# Side-chain replacements in a minibinder against release factor glutamine methyltransferase

The chemical problem at this site on bacterial release factor glutamine methyltransferase is that nonpolar side chains lie among charged and polar ones, spread over helices and loops. A binder has to bury the greasy parts without stripping water from polar groups and leaving them unpaired.

Target sequence: MKGMNEAELLFTEVLGYGRVGLYQNRHLLLDEAQSSLIASVLKRRVRGEPLPYILGKTEFMGLHFIVNRCVLIPRPETEILIETALKYVTKSPNHQITRLNILDLGTGSGCIAVSLAKFLPNTTITATDISEEAIEIARQNALINNVEINFLCSDLFNNLKLRTSRFGLIVSNPPYVRRQDLNSLQPEISYEPGIALDGGQDGMDFYRRIIRDVPDHLEEKGFLIIEIGYAQSGPIRKLFEKSGFLEIIDIVKDYNNIDRVIVARKNLR

Starting minibinder, 83 residues: MTLEERLEDAQFNAMLLQFIYRVVKRLYRKTERKLAAARGAGDEARVRANEKQLRELVVELKWLARKIREYERAIRETERAMQ

The two are predicted to dock like this:
Amino acid sequence: MKGMNEAELLFTEVLGYGRVGLYQNRHLLLDEAQSSLIASVLKRRVRGEPLPYILGKTEFMGLHFIVNRCVLIPRPETEILIETALKYVTKSPNHQITRLNILDLGTGSGCIAVSLAKFLPNTTITATDISEEAIEIARQNALINNVEINFLCSDLFNNLKLRTSRFGLIVSNPPYVRRQDLNSLQPEISYEPGIALDGGQDGMDFYRRIIRDVPDHLEEKGFLIIEIGYAQSGPIRKLFEKSGFLEIIDIVKDYNNIDRVIVARKNLR
Amino acid sequence: MTLEERLEDAQFNAMLLQFIYRVVKRLYRKTERKLAAARGAGDEARVRANEKQLRELVVELKWLARKIREYERAIRETERAMQ
């Protein structure tokens, strides 16, 4: 499904019309308050501020999410992570009988956790982020989407409440931008929080930590499903191979034929 | 997307941007009238405020015009590809 363009967002926020209504009303005269609001939004947009931050909200997986500068704006390619998780969970022989325990690492706005809670029955979801501000936004997003999620402020697995926890599914869209590349990002991306983007010197810091620690937190038949950045599948495959505890069982491409999501399971030995 | 879906999307975007352009242009003309009134009243603070707003609205109109031209080009290219 194509995401909403900037012009549509301006009109839906100001006029409350859907696509058909906007076409039917293309000659409508707006009042001064509506016109000034459109002009003020454009002023911020011309400066480079992303429209979701200007509006305070965005859509992801057909759901509404509150966003501000404390969280990464959900990306269209991250929907592939959700679709992949749904595929592997609904194909499990026991998914309808056994309550599925899910962990979302680095939840940000909560878009992954909330989507999984909406689309998967019979789940318990824990979502973590190192940022208390992100957790508060994610909590609001769980509320407006009528889902229950257990939120923890944590640096990945560094929280005593997670020490002995095991999950049937662990998902993550971790920061993966190389630190040196942060200075050359497009102006729009510079409005997003650095901690949501910065993956360390080579962009791999979080992948190394996740692959190291996940085996201790996966149930016997559990899956790890992670989003990866452009050209990272090779280096990340090498991390899985060196670990020896996790086996890659699928690599899913986005609509541009770029490796986007890795599915791994625990080696049973 | 199909070529037909691409054409419909570009046409819809161009229509919305043209509508937004008319809204901002109307606000520009209203601000011109406010500026003239402020000059007639000798209200230097309002003159400066309206002059600033006119400059900002010009930037917005130029940005919108550029975006409209991008979609008009996409429409022409898609129509050509469908022949």

All structures here are modeled, so read every effect on binding as a prediction rather than a measurement. Each design is compared with its parent, the best design up to that point.

## Design 1: L16Y

Binder Leu16, in helix 1, becomes a larger, aromatic tyrosine. The starting binder has no reliable placement on the target, so its residues have no assignable contacts. The predicted effect of L16Y is target engagement comparable to the parent's. The placement stays uncertain, and the replacement is not kept.

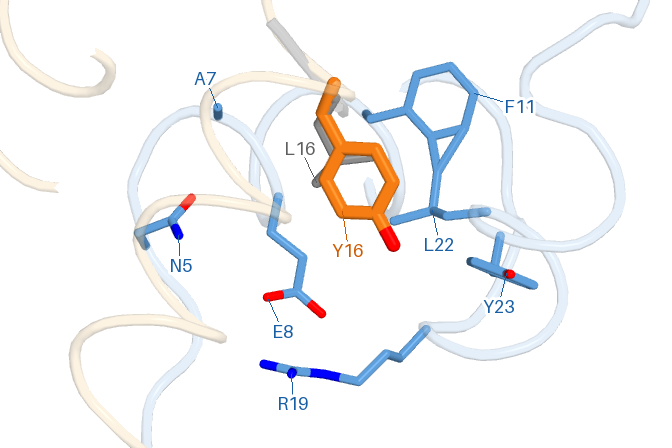
L16Y near target Ala7, Glu8 and Phe11, with the old side chain gray, the new one orange and target residues blue. Here and below, any dashes link polar atoms that lie close in one sampled model; the text counts only contacts that most of the models share.

## Design 2: E8Y

Tyrosine replaces binder Glu8, a helix 1 residue with no established partner. Applied to the parent, E8Y is predicted to be binding-neutral. Trading a negative charge for a ring yields no dependable pose, and Glu8 stays.

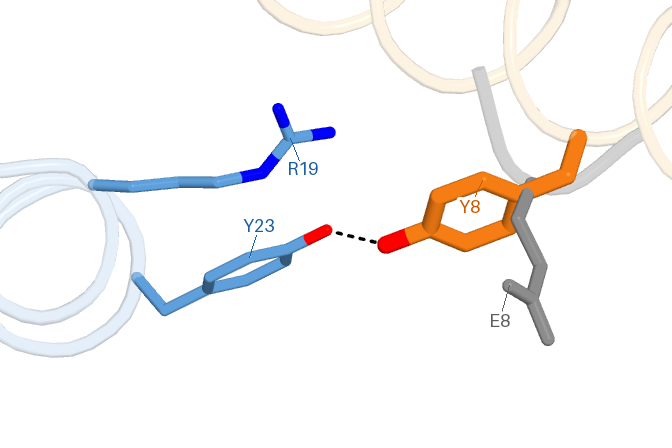
E8Y with target Arg19 and Tyr23.

## Design 3: D9F, F12H and E56P

This design changes binder Asp9 and Phe12 in helix 1 and Glu56 in helix 2, all with unknown contacts. Once the three are replaced, the design is expected to bind more weakly, and it is dropped.

There is no trustworthy interface to inspect. Proline lacks the backbone NH that a helix uses for hydrogen bonding, which makes E56P a suspect, but its effect cannot be separated from the others.

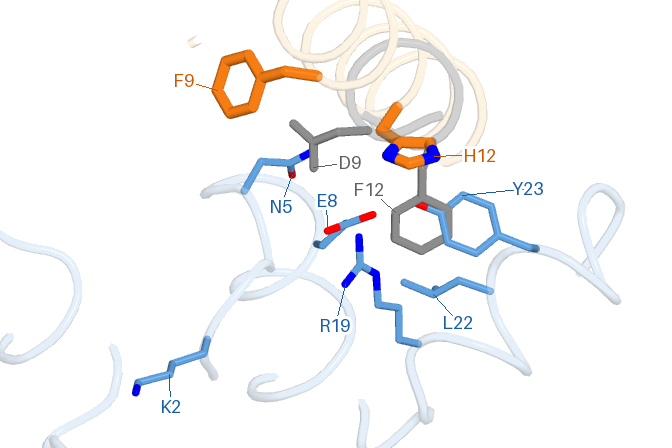
F12H and D9F near target Glu8, Arg19, Leu22 and Tyr23.

## Design 4: I20H

Binder Ile20, in helix 1 and without defined partners, becomes histidine. In the I20H variant, the modeled hold on the target is weaker, so isoleucine remains. The pose is unresolved, though a polar ring may be a poor substitute for a hydrocarbon side chain here.

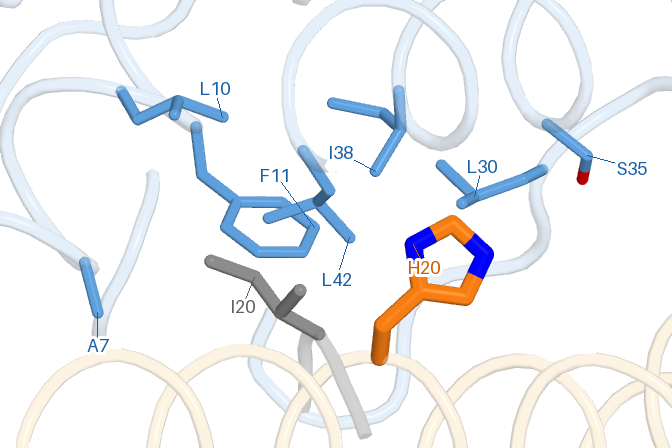
I20H near target Ala7, Leu10, Phe11 and Ile38.

## Design 5: L16A

Binder Leu16, its contacts still unknown, is trimmed to alanine. The computed effect on target engagement leaves this design about level with the parent. Neither docks convincingly, so contacts cannot explain the result, and the parent is retained.

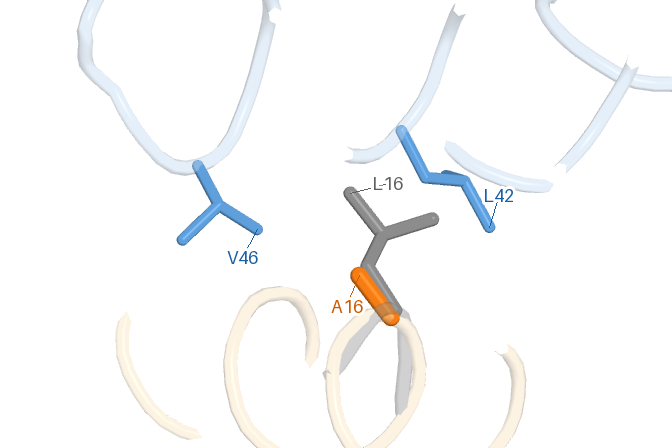
L16A with target Leu42 and Val46, the old binder laid onto the new pose.

## Design 6: V23M

Binder Val23 in helix 1, with no assignable contacts, gives way to the longer, more flexible methionine. On this parent, V23M is modeled as neutral for binding. The added reach does not settle the pose, and valine stays.

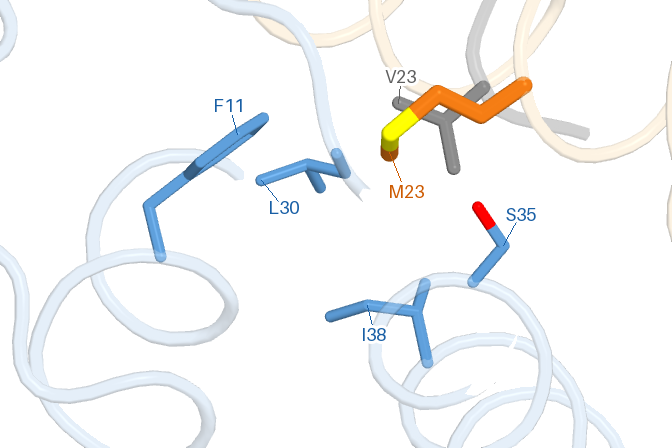
V23M with target Phe11, Leu30, Ser35 and Ile38.

## Design 7: E60L

Leucine removes the charge of binder Glu60, a helix 2 residue whose partners are undetermined. With E60L introduced, the binder is predicted to be neither tighter nor weaker. Its position on the target remains doubtful, and the replacement is set aside.

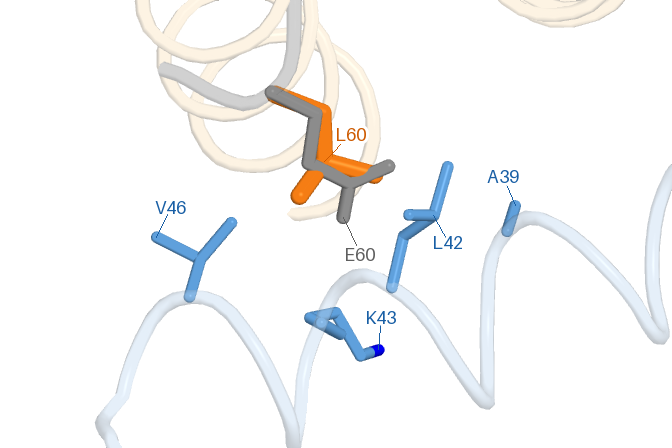
E60L with target Ala39, Leu42, Lys43 and Val46.

## Design 8: F12R, L16P and R26Y

Binder Phe12, Leu16 and Arg26 change together, all in helix 1 and none with known contacts. In this variant, the predicted hold on the target is weaker, and the parent stands.

Again no reliable pose emerges. Since tyrosine and alanine are tolerated at position 16, a proline kink is a plausible cause, although F12R or R26Y could also be responsible.

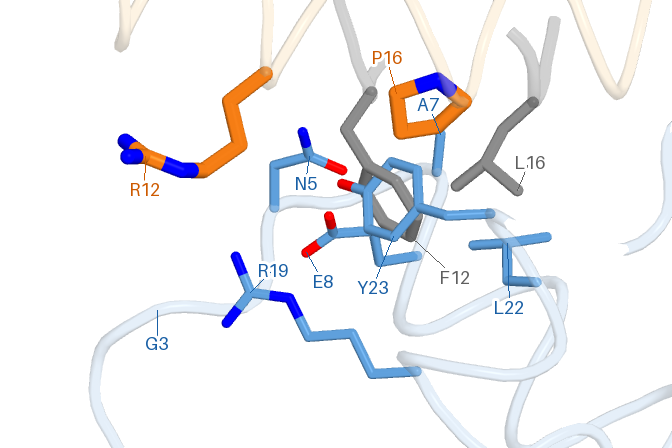
L16P and F12R near target Ala7, Glu8, Arg19 and Tyr23.

## Design 9: L17Y

Tyrosine replaces binder Leu17 in helix 1, another residue without an established partner. Predicted target engagement improves relative to the parent, and L17Y is carried forward.

The binder now has a credible pose, with Tyr17 lying against target Ala7. A broad ring can cover an exposed methyl group and the helix surface around it, which may help fix the binder's orientation.

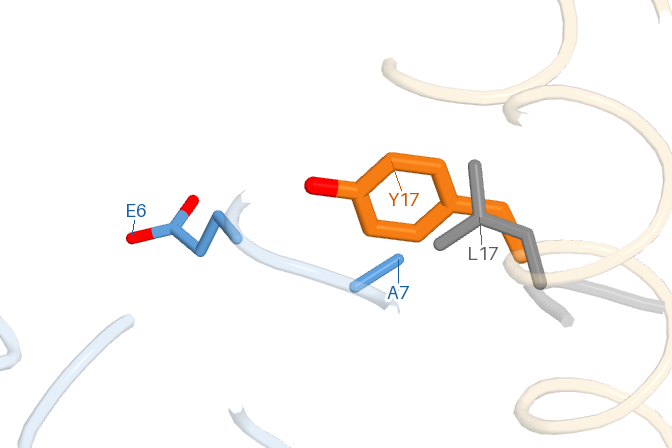
L17Y with target Glu6 and Ala7.

## Design 10: N13S

Binder Asn13 in helix 1 both hydrogen-bonds to target Asn5 and rests against it. Applied to the parent, the change to serine is expected to be binding-neutral.

Ser13 keeps the hydrogen bond but gives up the packing, and binder Ile20 loses contact with target Ala7. A small polar group seems sufficient beside this loop residue, but it offers no advantage, so Asn13 stays.

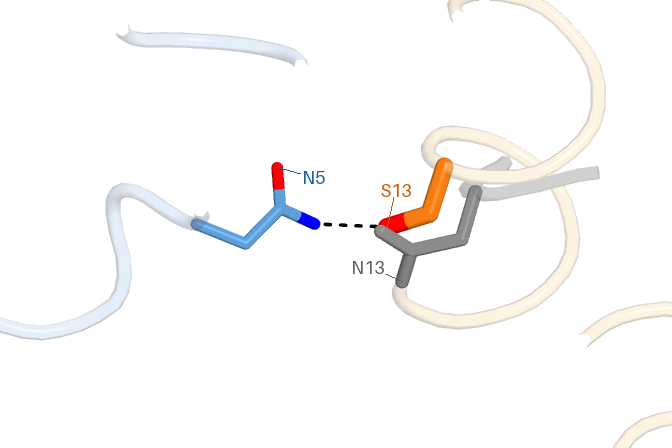
N13S with target Asn5.

## Design 11: L64Y

Binder Leu64 in helix 2 only grazes target Leu42. Once tyrosine is introduced there, the design is predicted to become a far weaker binder, and it is discarded.

The binder no longer has a dependable placement. Perhaps the rigid ring and its hydroxyl do not fit beside target Leu42, or they disturb the binder's own helix packing. A light contact does not necessarily mean there is room to grow.

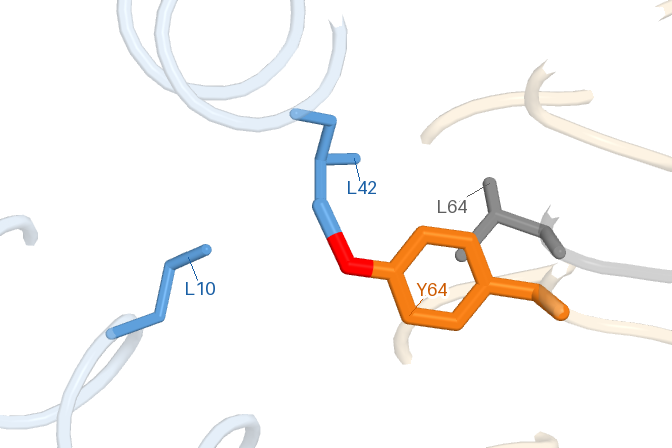
L64Y with target Leu10 and Leu42.

## Design 12: L16A on the Tyr17 parent

Alanine again replaces binder Leu16, which in this parent lies against target Ala7 and Glu8. In this L16A variant, the computed hold on the target is stronger, and it becomes the parent.

Ala16 contacts target Phe11. Binder Phe12 and Met15 both gain packing with target Leu22, and binder Asp9 forms a salt bridge with target Arg19. Meanwhile, binder Phe19 loses target Leu28, and binder Ile20 loses target Ala7.

The smaller side chain probably lets helix 1 settle closer. The same replacement makes no clear difference in design 5, suggesting that its benefit depends on Tyr17 helping to position the helix.

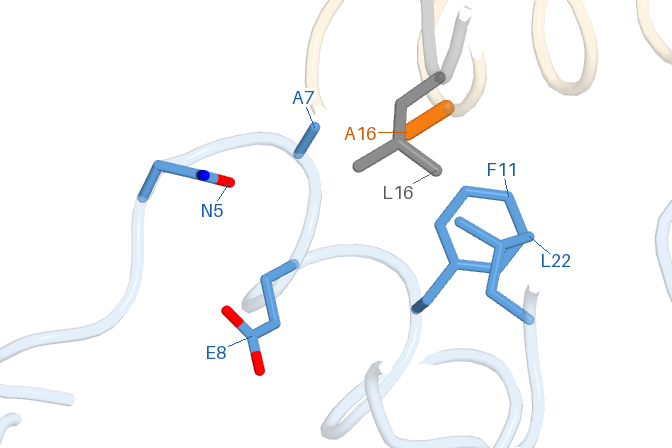
L16A near target Ala7, Glu8, Phe11 and Leu22.

## Design 13: F19M, I20L and E60V

In helix 1, binder Phe19 touches target Phe11, Leu22, Arg26 and Leu30, while binder Ile20 touches target Leu10 and Phe11. In helix 2, binder Glu60 lies against target Ala39 and Leu42 and hydrogen-bonds to the backbone of target Lys43. The combined effect of the three replacements is better predicted engagement than the parent's, and all are carried forward.

Met19 keeps target Phe11, Leu22 and Arg26 and exchanges Leu30 for Leu28. Leu20 adds target Ala7 to the isoleucine's partners. Val60 gives up the hydrogen bond and sits against target Leu42 and Lys43.

Elsewhere, the backbone of binder Phe12 gains a hydrogen bond to target Tyr23, binder Leu27 meets target Ser35, and binder Gln53 hydrogen-bonds to target Lys43. The binder's Asp9 salt bridge disappears, as does its Phe12 packing with target Glu8 and Arg19.

Methionine and leucine may follow the uneven surface around target Phe11 better, and valine may suit target Leu42 better than a carboxylate does. No replacement can be credited alone, and removing that same charge with E60L brings no clear gain in the starting binder.

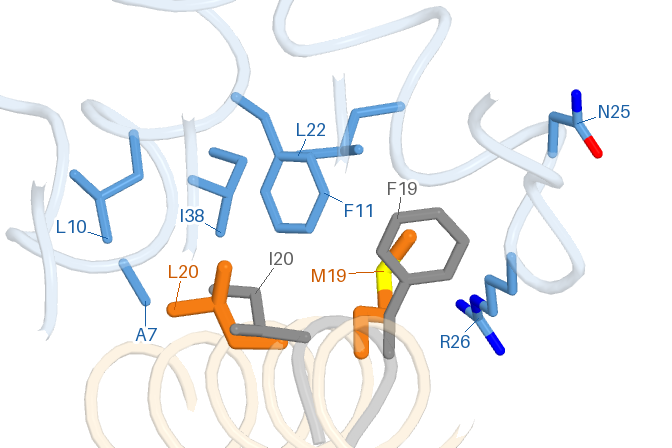
F19M and I20L near target Ala7, Leu10, Phe11, Leu22 and Arg26.

## Design 14: L57F

Phenylalanine replaces binder Leu57, which brushes target Ala39 and Lys43 from helix 2. Applied to the parent, L57F is predicted to disfavor binding, so leucine stays.

Phe57 presses against target Lys43, and binder Phe12 gains packing with target Glu8, Arg19 and Leu22. However, the backbone hydrogen bond to target Tyr23 is lost, binder Ala16 leaves target Ala7, and binder Leu20 leaves target Leu10. Extra bulk on helix 2 may tilt helix 1 out of its seat.

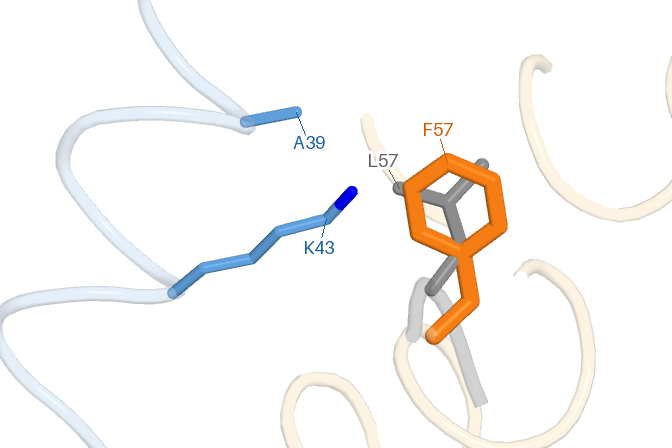
L57F with target Ala39 and Lys43.

## Design 15: K30L

Binder Lys30 in helix 1 makes only glancing contact with target Glu32. Once leucine takes its place, the modeled binding is neither tighter nor weaker. Leu30 does lie against the glutamate, but a hydrocarbon probably gains little beside a charged group. The parent is retained.

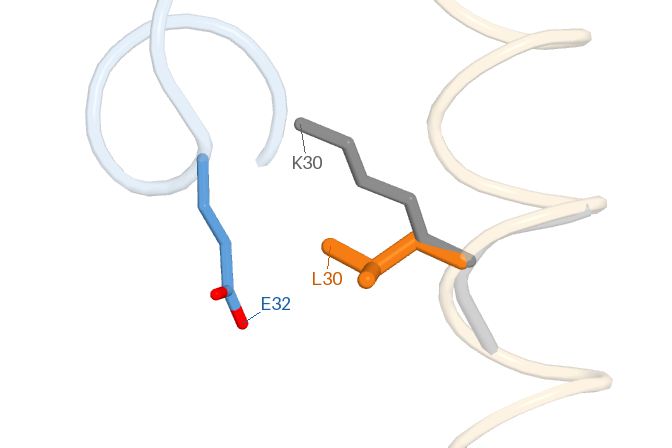
K30L with target Glu32.

## The overall best design

Design 13 ranks highest, carrying L16A, L17Y, F19M, I20L and E60V. Its predicted binding is far better than the starting binder's, and its interface is modeled with confidence.

Final sequence: MTLEERLEDAQFNAMAYQMLYRVVKRLYRKTERKLAAARGAGDEARVRANEKQLRELVVVLKWLARKIREYERAIRETERAMQ

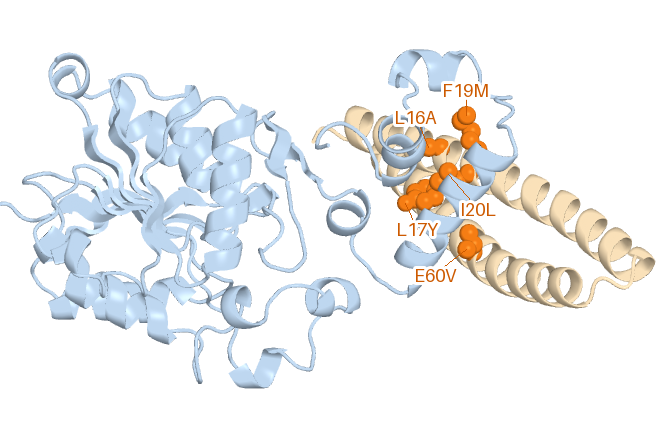
The final complex, with the target pale blue, the binder pale orange and side chains that differ from the start as orange spheres.

## What this target wants from a binder

The predictions favor a closely fitted nonpolar face on helix 1, covering target Ala7, Leu10, Phe11 and Leu22. On the binder, that means aromatic Tyr17 with small Ala16 beside it, plus flexible Met19 and aliphatic Leu20. On helix 2, binder Val60 and Leu64 provide aliphatic cover for target Leu42, while binder Trp63 lies on target Arg45 and Val46. Met19, Leu20 and Val60 are supported only as a set, and Trp63 is untested.

Polar contacts complete the modeled interface. Binder Phe12 bonds through its backbone to target Tyr23, and binder Arg22 bonds to the backbone of target Arg26. Binder Lys34 pairs with target Glu32, and binder Gln53 and Glu56 engage target Lys43.

The predictions argue against bulky aromatics at binder position 57 and especially 64, and against histidine at 20. Proline within either helix also looks unfavorable, though it appears only alongside other replacements.